The target was a PilZ domain-containing protein from Bacillaceae.

Target sequence: MADERRIEPFRYSFNEPLPGFYNKKLSPNISGPLQVKDISLNGLRFSCDENPDLSMKDEVLLSFIYHKETYSAEGRIIWISSDNRTMTCGVNVFMFPESLRNEIYRLGESLNKNKNFI

Starting nanobody (VHH), numbered sequentially along the chain: QVQLQESGGGLVQAGGSLRLSCAASGSNYIFIHTGWYRQAPGKEREQVAGIFPLGRTNYADSVKGRFTISRDNDTVYLQMNSLKPEDTAVYYCAATVVDISGRYSASRYWGQGTQVTVSS

Predicted structure:
């Protein structure tokens, strides 16, 4: 079964985006608030106000709040999409904190359990 | 509301040191990022140092190796060593915080600034 070979991480979309902050690793003046839209074991997608100094392949430092806990991550922007005055970035995260990885995994398990009832 | 109070500025001779403090007050907030910024007359405000909640830091090239940002509870410090006349500026702290009392909204707050003057 070809579909049974899928091993990609579950991607969770937040009903309420997570507030956070970014800056470019090498140019800390290029920074601002962000909102995390979704997350997987490999990365995340965030939105922010349009910033022309933020580009593809930039390495970024990120902080965000999830369940009253603060998480930090480092990654590289792998795509950017602009719409109106908003910029959306996909980030390949180099390393997630273990506690966050475990929480992402639990979210995937919880959704599977709900689908299996009824 | 969060209030930020800078202190520790002043007049110092070149080669000297100063330690700036940024004390935060307020409740029901989580700090996402705190930074030290400076603005010299006729120049744009620039970030010189930043600190994230888990202690990760970064610095502008112009101060790297001379300035150190650190945090102790609700106070963020900037240790400034080997000061140069070009470091003369008003220094501001700024924090991005999240209100956790139920609406999880982010806000950015600025202190009023502290003058640093480095003489030859």
């Amino acid at each position: 079964m070809a579909d049974e070979r899928r091993i990609e991480p579950f991607r969770y979309s937040f009903n309420e985006p997570l507030p956070g902050f970014y800056n470019k690793k090498l140019s800390p003046n290029i920074s601002g608030p962000l909102q995390v839209k979704d997350i997987s074991l490999n990365g995340l997608r965030f939105s922010c106000d349009e910033n022309p100094d933020l580009s593809m392949k930039d390495e970024v430092l990120l902080s965000f709040i999830y369940h009253k806990e603060t998480y930090s991550a480092e990654g590289r922007i792998i795509w950017i999409s602009s719409d109106n005055r908003t910029m959306t970035c996909g980030v390949n995260v180099f390393m997630f904190p273990e506690s966050l990885r475990n929480e992402i995994y639990r979210l995937g398990e919880s959704l599977n359990k709900n689908k299996n009832f009824i | 509301q969060v209030q930020l109070q800078e202190s520790g500025g002043g007049l110092v001779q070149a080669g000297g040191s100063l330690r700036l403090s940024c004390a935060a007050s307020g409740s029901n907030y989580i700090f996402i990022h705190t930074g030290w910024y400076r603005q010299a007359p006729g120049k744009e405000r620039e970030q010189v140092a930043g600190i994230f909640p888990l202690g990760r830091t970064n610095y502008a090239d112009s101060v790297k190796g001379r300035f150190t940002i650190s945090r102790d509870n609700d106070t963020v410090y900037l240790q400034m060593n080997s000061l140069k006349p070009e470091d003369t500026a008003v220094y501001y702290c700024a924090a991005t915080v999240v209100d956790i009392s139920g609406r999880y909204s982010a806000s950015r707050y600025w202190g009023q600034g502290t003058q640093v003057t480095v003489s030859s």

All structures and outcomes here came from a computational model, so they are plausible predictions that have not been checked by experiment.

The first round tested p.Ile32Tyr in the binder's CDR1, where isoleucine lay against the target's Gly20, Phe21, Ser63 and Ile65. The modelled interaction got much weaker. The variant could not be placed reliably on the target, perhaps because the tyrosine ring was too bulky for this site.

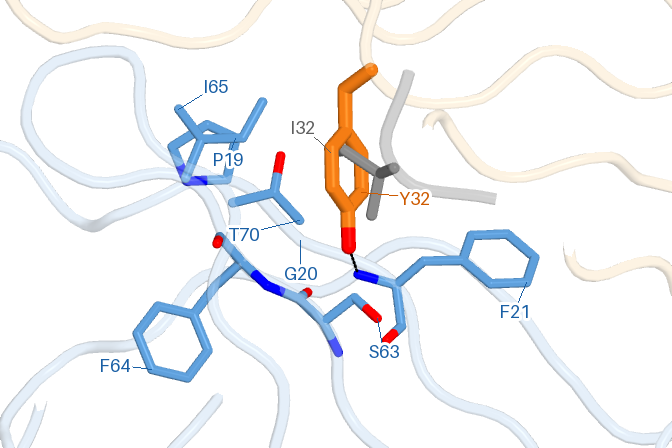
p.Ile32Tyr near the target's Gly20, Phe21, Ser63 and Ile65, with the old side chain gray, the new one orange and target residues blue. Dashes in these pictures mark polar contacts in a single prediction; the description keeps to bonds found in a majority of the models.

Next, p.Ile32Val/p.Leu54Phe shortened the same isoleucine and enlarged a CDR2 leucine that only grazed the target's Ser72. Computed binding stayed about level, and the starting design was retained. Val32 touched the target's Gly20 and Ile65, with a backbone hydrogen bond to Ser63, while Phe54 merely brushed the surface. Both changes may have been tolerated, or their effects may have cancelled.

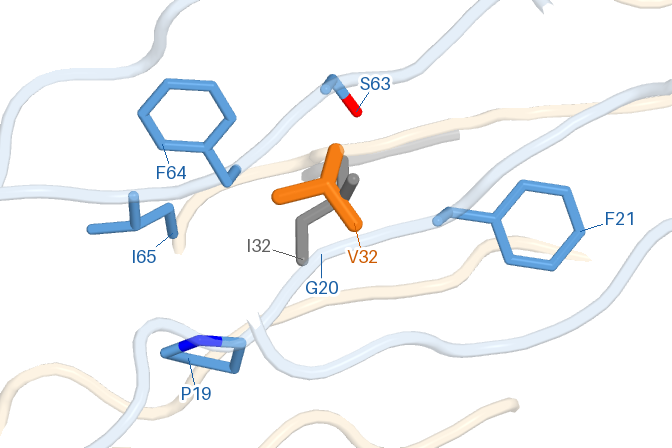
p.Ile32Val with the target's Gly20, Ser63 and Ile65.

In p.Arg56Ile/p.Ala106Ile, the CDR2 arginine had rested on the target's Leu61 and formed a salt bridge with Glu74, while the CDR3 alanine hardly reached Pro19. The pair was predicted to boost binding greatly and became the best design so far. Ile56 kept the Leu61 contact without the salt bridge, and Ile106 settled against the target's Pro19 and Pro33. Added nonpolar contact probably helped, though neither mutation could be credited alone.

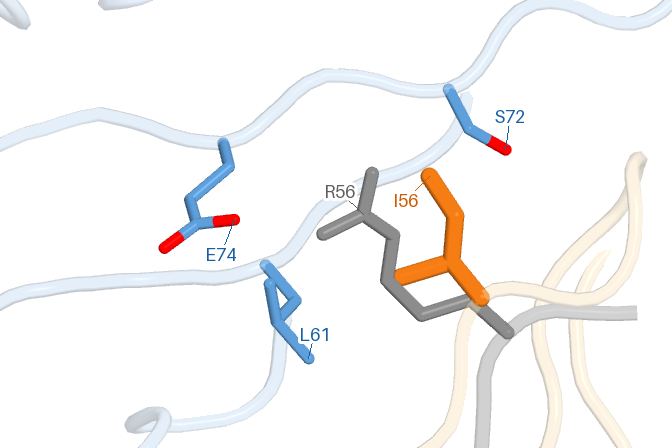
p.Arg56Ile with the target's Leu61, Ser72 and Glu74.

On that new background, p.Phe52Met replaced a CDR2 ring spanning the target's Phe21, Tyr22, Asn23, Leu61, Leu62 and Ser63. Computed binding went down. Methionine reached the same residues, but the binder's Asn58 lost its hydrogen bonds to the target backbone at Lys24 and Lys25. A flexible chain may have supported this surface less well than a flat ring.

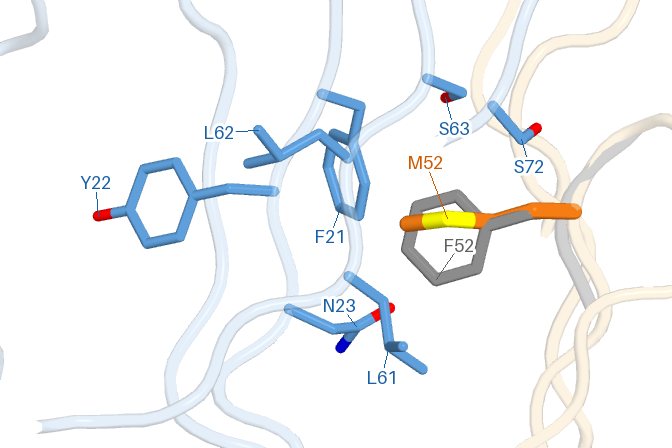
p.Phe52Met with the target's Phe21, Asn23, Leu61 and Ser63.

The neighbouring CDR2 proline, changed by p.Pro53Ser, sat against the target's Ser63 and Thr70 and made a backbone hydrogen bond to Ser72. This mutation was expected to hurt badly. Serine kept only the Thr70 contact, and the binder's Ile32 lost its backbone bond to the target's Ser63. Proline's rigidity may have held the loop in a shape that served both sites.

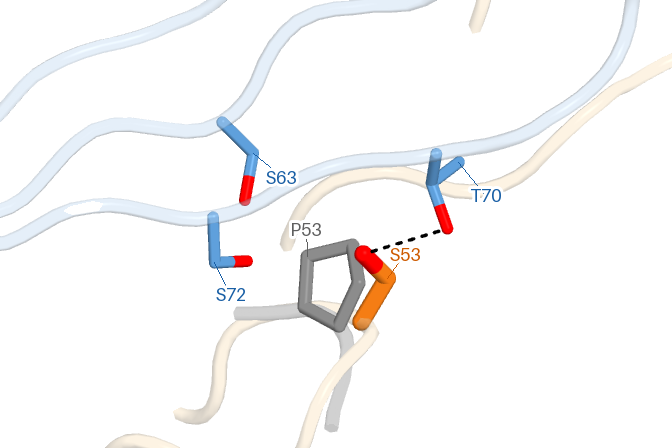
p.Pro53Ser with the target's Ser63, Thr70 and Ser72.

The following round tried p.Ile32Thr. In the best design so far, Ile32 touched the target's Gly20 and Phe21, and its backbone bonded to Ser63. The modelled interaction got weaker. Threonine preserved the bond and touched Ile65 but lost Gly20 and Phe21, suggesting that a small polar side chain suited this largely nonpolar spot poorly.

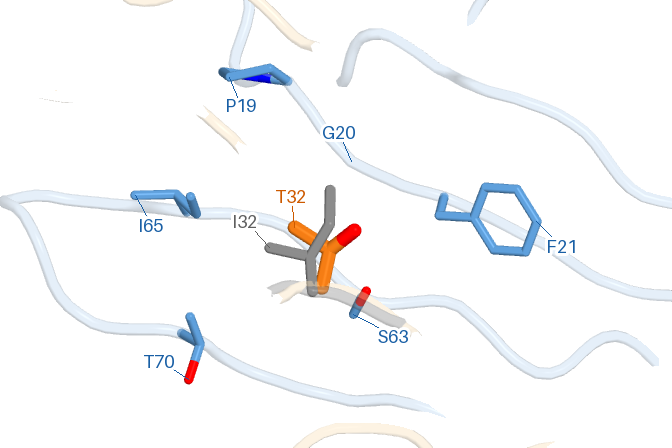
p.Ile32Thr with the target's Gly20, Phe21, Ser63 and Ile65.

With p.Ile32His, an imidazole ring took the place of that isoleucine beside the target's Gly20 and Phe21. It was predicted to impair binding severely. As with tyrosine, the model found no dependable arrangement of the complex, so a rigid ring with a polar group seemed hard to accommodate here.

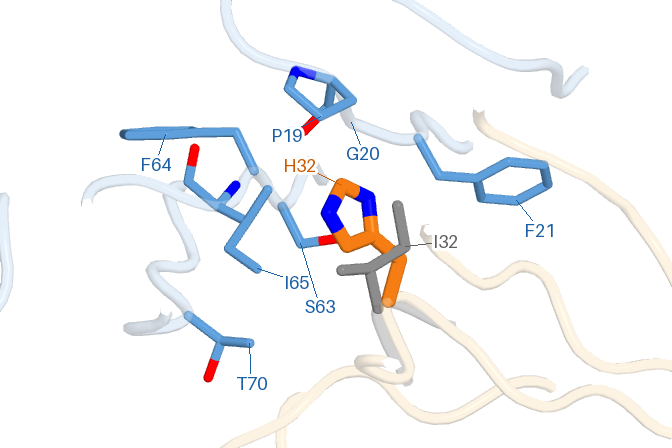
p.Ile32His laid onto the earlier design's pose, with the target's Gly20, Phe21, Ser63 and Ile65.

The mutation p.Phe52Gln put an amide where the ring had covered the target's Phe21 to Asn23 and Leu61 to Ser63. Computed binding fell. Glutamine hydrogen-bonded to the target's Asn23, Ser63 and Phe21 backbone, but the binder shifted and its framework Gln47 lost contact with the target's Pro28. The new bonds apparently did not repay the loss of broad packing.

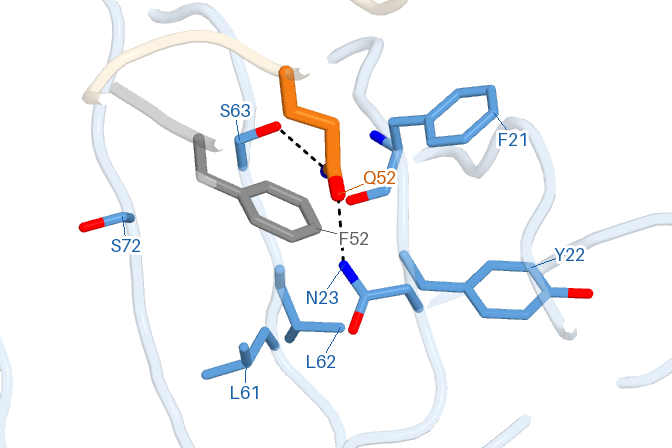
p.Phe52Gln with the target's Phe21, Asn23 and Ser63.

Then p.Pro53Lys introduced a long, charged side chain at the proline that met the target's Ser63, Thr70 and Ser72. The modelled interaction became far weaker. Lysine touched only Thr70, and the backbone bonds from binder positions 32 and 53 both disappeared. The resemblance to serine suggested that losing proline mattered more than adding charge.

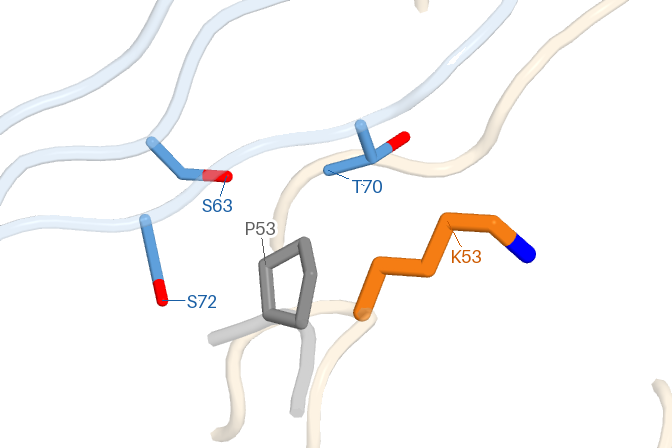
p.Pro53Lys with the target's Ser63, Thr70 and Ser72.

In CDR3, p.Arg108Val shortened an arginine that leaned on the target's Phe21. This was predicted to diminish binding. Valine made no consistent contact with the target, probably because it lacked the reach that let arginine lie against the aromatic ring.

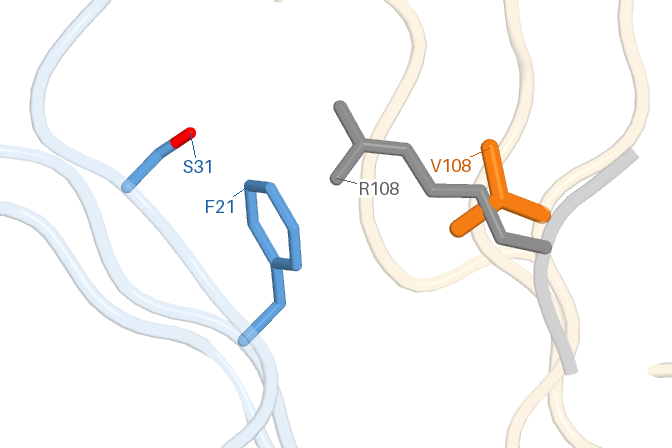
p.Arg108Val with the target's Phe21 and Ser31.

The pair p.Ile30Leu/p.Phe52Asp altered a CDR1 isoleucine touching the target's Ile65 and Lys68, along with the ring covering its Phe21 to Asn23 and Leu61 to Ser63. Computed binding dropped sharply. Leu30 kept both contacts, whereas Asp52 only skimmed the target's Ser63 and Ser72. A short, charged residue on that broad patch was the likelier cause, although the mutations were not tested separately.

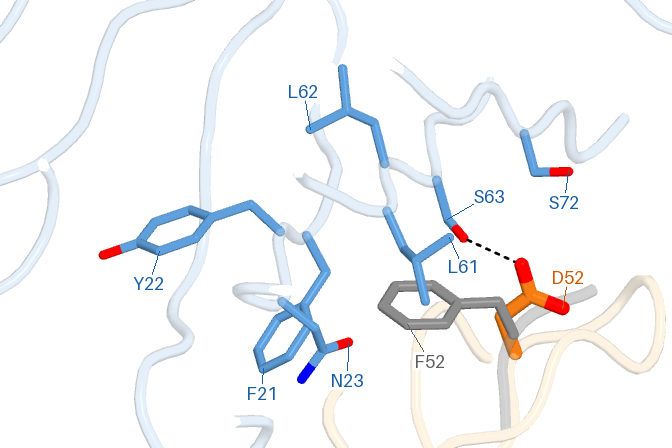
p.Phe52Asp with the target's Phe21, Leu61, Ser63 and Ser72.

Another round, p.Pro53Thr, placed a branched side chain where proline contacted the target's Ser63, Thr70 and Ser72. It was predicted to impair binding heavily. Only the Thr70 contact survived, and the same backbone bonds were lost again. Such similar results from serine, lysine and threonine pointed to a need for proline's ring and constrained backbone.

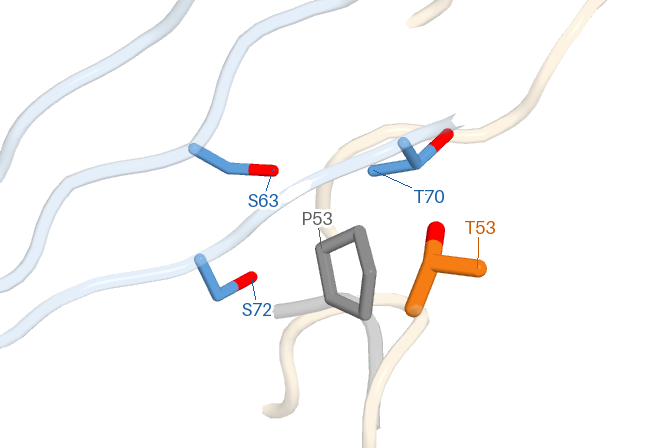
p.Pro53Thr with the target's Ser63, Thr70 and Ser72.

In CDR1, p.His33Gln exchanged a histidine that rested on the target's Phe21. The modelled interaction weakened greatly. Glutamine still touched Phe21, but the binder's Gln47 and Asn58 lost hydrogen bonds to the target backbone at Pro28 and Lys24, respectively. A ring may have seated the binder against Phe21 better than a flexible amide could.

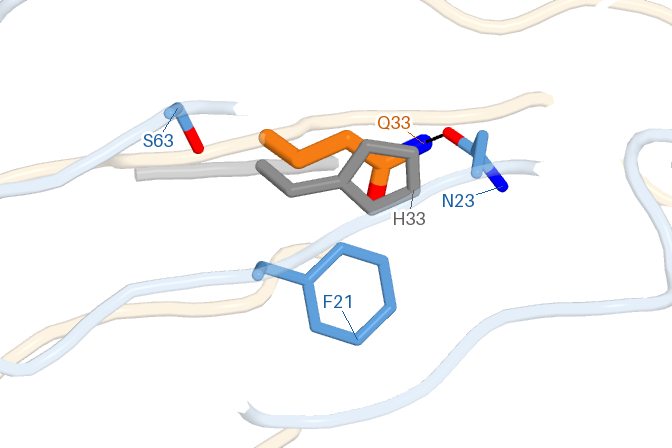
p.His33Gln with the target's Phe21, Asn23 and Ser63.

The mutation p.Ile32Leu moved the branch point of the side chain touching the target's Gly20 and Phe21. Computed binding went up, making this the best design so far. Leucine kept those contacts and the backbone bond to Ser63, and also packed against Ser63, Phe64 and Ile65. Branching farther from the backbone seemed to fill the site more completely without the bulk of a ring.

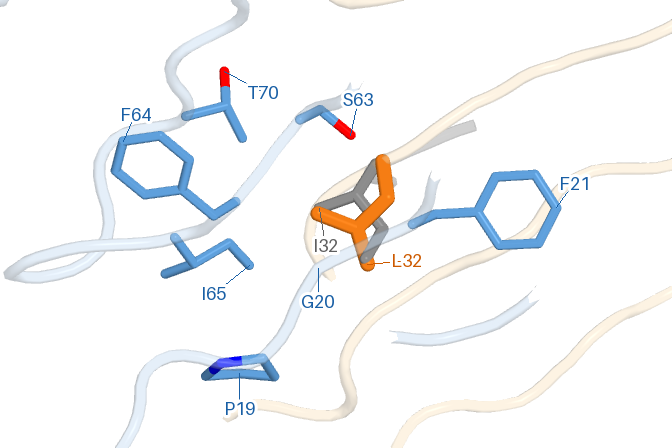
p.Ile32Leu with the target's Gly20, Phe21, Ser63, Phe64 and Ile65.

With Leu32 in place, p.His33Phe swapped the histidine on the target's Phe21 for a nonpolar ring. This was predicted to improve binding and was carried forward. Phe33 touched both Phe21 and Asn23, although the binder's Gln47 gave up its bond to the target's Pro28 backbone. Together with the glutamine result, this suggested a preference for a ring, ideally a hydrophobic one.

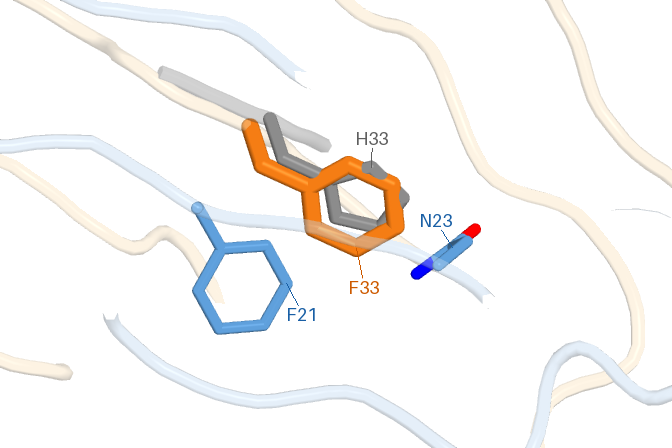
p.His33Phe with the target's Phe21 and Asn23.

Next came p.Thr96Ser, which removed a methyl group from a CDR3 residue touching the target's Phe21. The modelled interaction was essentially unchanged, and threonine was retained. Serine still reached Phe21, so the methyl probably contributed little, though the binder's Ile106 slipped off the target's Pro19.

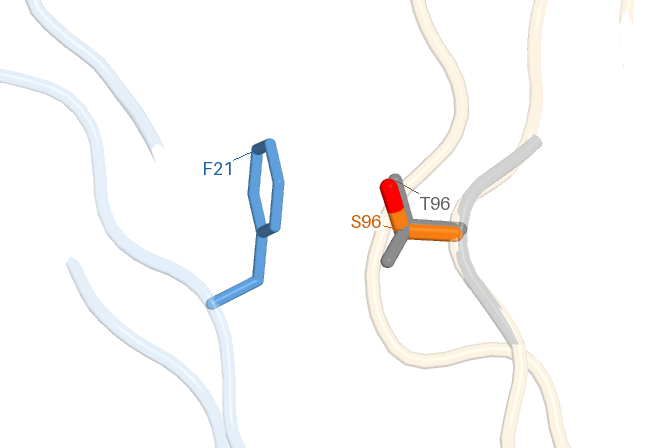
p.Thr96Ser with the target's Phe21.

In p.Phe52Ile, a branched aliphatic side chain replaced the ring lying across the target's Phe21 to Asn23 and Leu61 to Ser63. The change was expected to hurt considerably. Isoleucine touched Leu61, Ser63 and Ser72 but lost the strand carrying Phe21. Hydrophobicity alone appeared insufficient without the reach to bridge both strands.

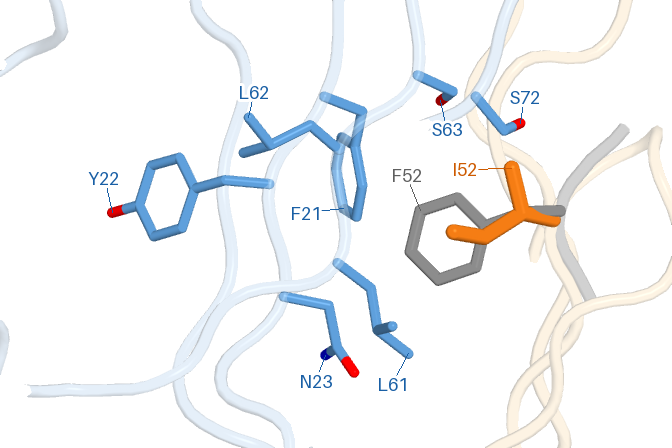
p.Phe52Ile with the target's Phe21, Leu61, Ser63 and Ser72.

The combination p.Leu32Asp/p.Phe52Leu changed the leucine beside the target's Gly20, Phe21, Ser63 and Phe64, plus the ring bridging those same strands. Computed binding went down steeply, and no reliable complex emerged. Burying a charge at position 32 and removing the ring at 52 could each have been costly, but their shares could not be separated.

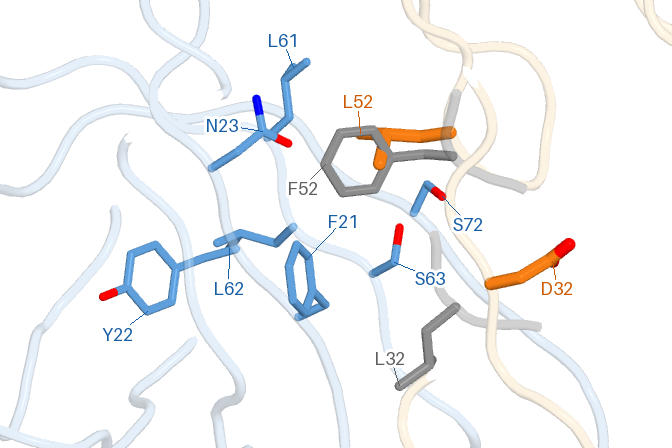
p.Leu32Asp/p.Phe52Leu with the target's Phe21, Asn23, Leu61 and Ser63.

Two starting residues returned in p.Leu32Ile/p.Ile56Arg. Leu32 had touched the target's Gly20, Phe21, Ser63 and Phe64, and Ile56 its Leu61 and Ser72. The pair was predicted to diminish binding. Ile32 lost the Phe64 contact, while Arg56 regained the salt bridge to the target's Glu74 but sat near its positively charged Lys25. The binder's Phe52 also lost contact with the target's Phe21 and Tyr22. Charge repulsion may have contributed, but the earlier preference for Leu32 could explain the decline by itself.

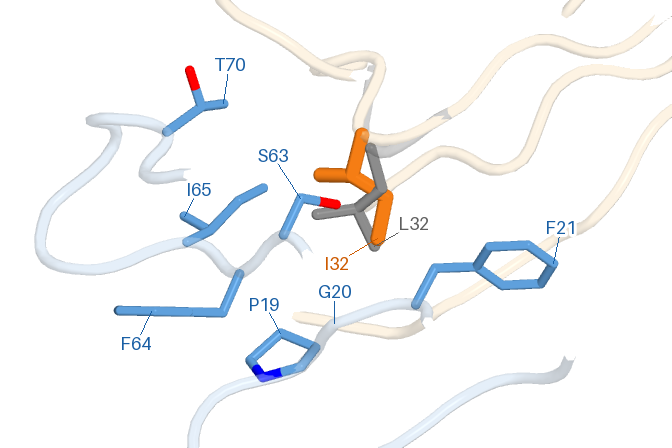
p.Leu32Ile with the target's Gly20, Phe21, Phe64 and Ile65.

The best design overall carried p.Ile32Leu/p.His33Phe/p.Arg56Ile/p.Ala106Ile. Its modelled interaction was far stronger than that of the starting nanobody, and its interface was predicted with confidence.

Final sequence: QVQLQESGGGLVQAGGSLRLSCAASGSNYIFLFTGWYRQAPGKEREQVAGIFPLGITNYADSVKGRFTISRDNDTVYLQMNSLKPEDTAVYYCAATVVDISGRYSISRYWGQGTQVTVSS

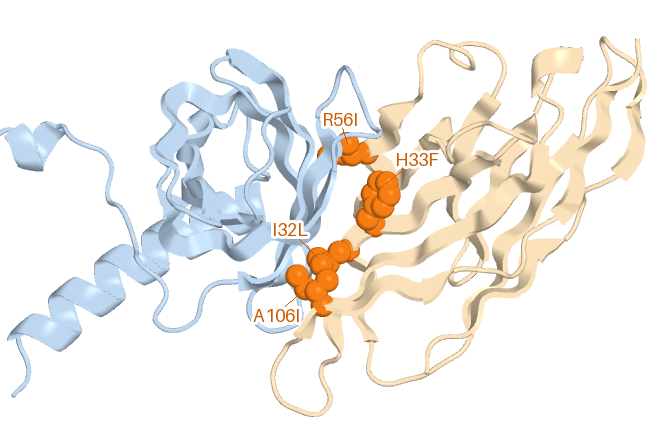
The whole final complex, with the target pale blue, the binder pale orange and side chains that differ from the start shown as orange spheres.

Overall, the predictions favored closely fitted nonpolar side chains across the target strands bearing Phe21 and Ser63. On the binder, that meant leucine at 32, phenylalanine at 33 and 52, and proline at 53, with backbone hydrogen bonds from positions 32 and 53 to the target's Ser63 and Ser72. Isoleucines at binder positions 56 and 106, covering the target's Leu61, Pro19 and Pro33, were favored as a pair. The binder's Gln47 and Asn58 supplied hydrogen bonds around the target's Asn23, Lys25 and Asn29, and these polar anchors were often disturbed by mutations nearby.

Binder position 96 accepted serine or threonine, while 108 preferred arginine to valine, even though Arg108 was not among the final model's main contacts. The predictions argued against rings or polar side chains at 32, glutamine at 33, and every tested replacement of Phe52 or Pro53, including one that added hydrogen bonds at the expense of packing.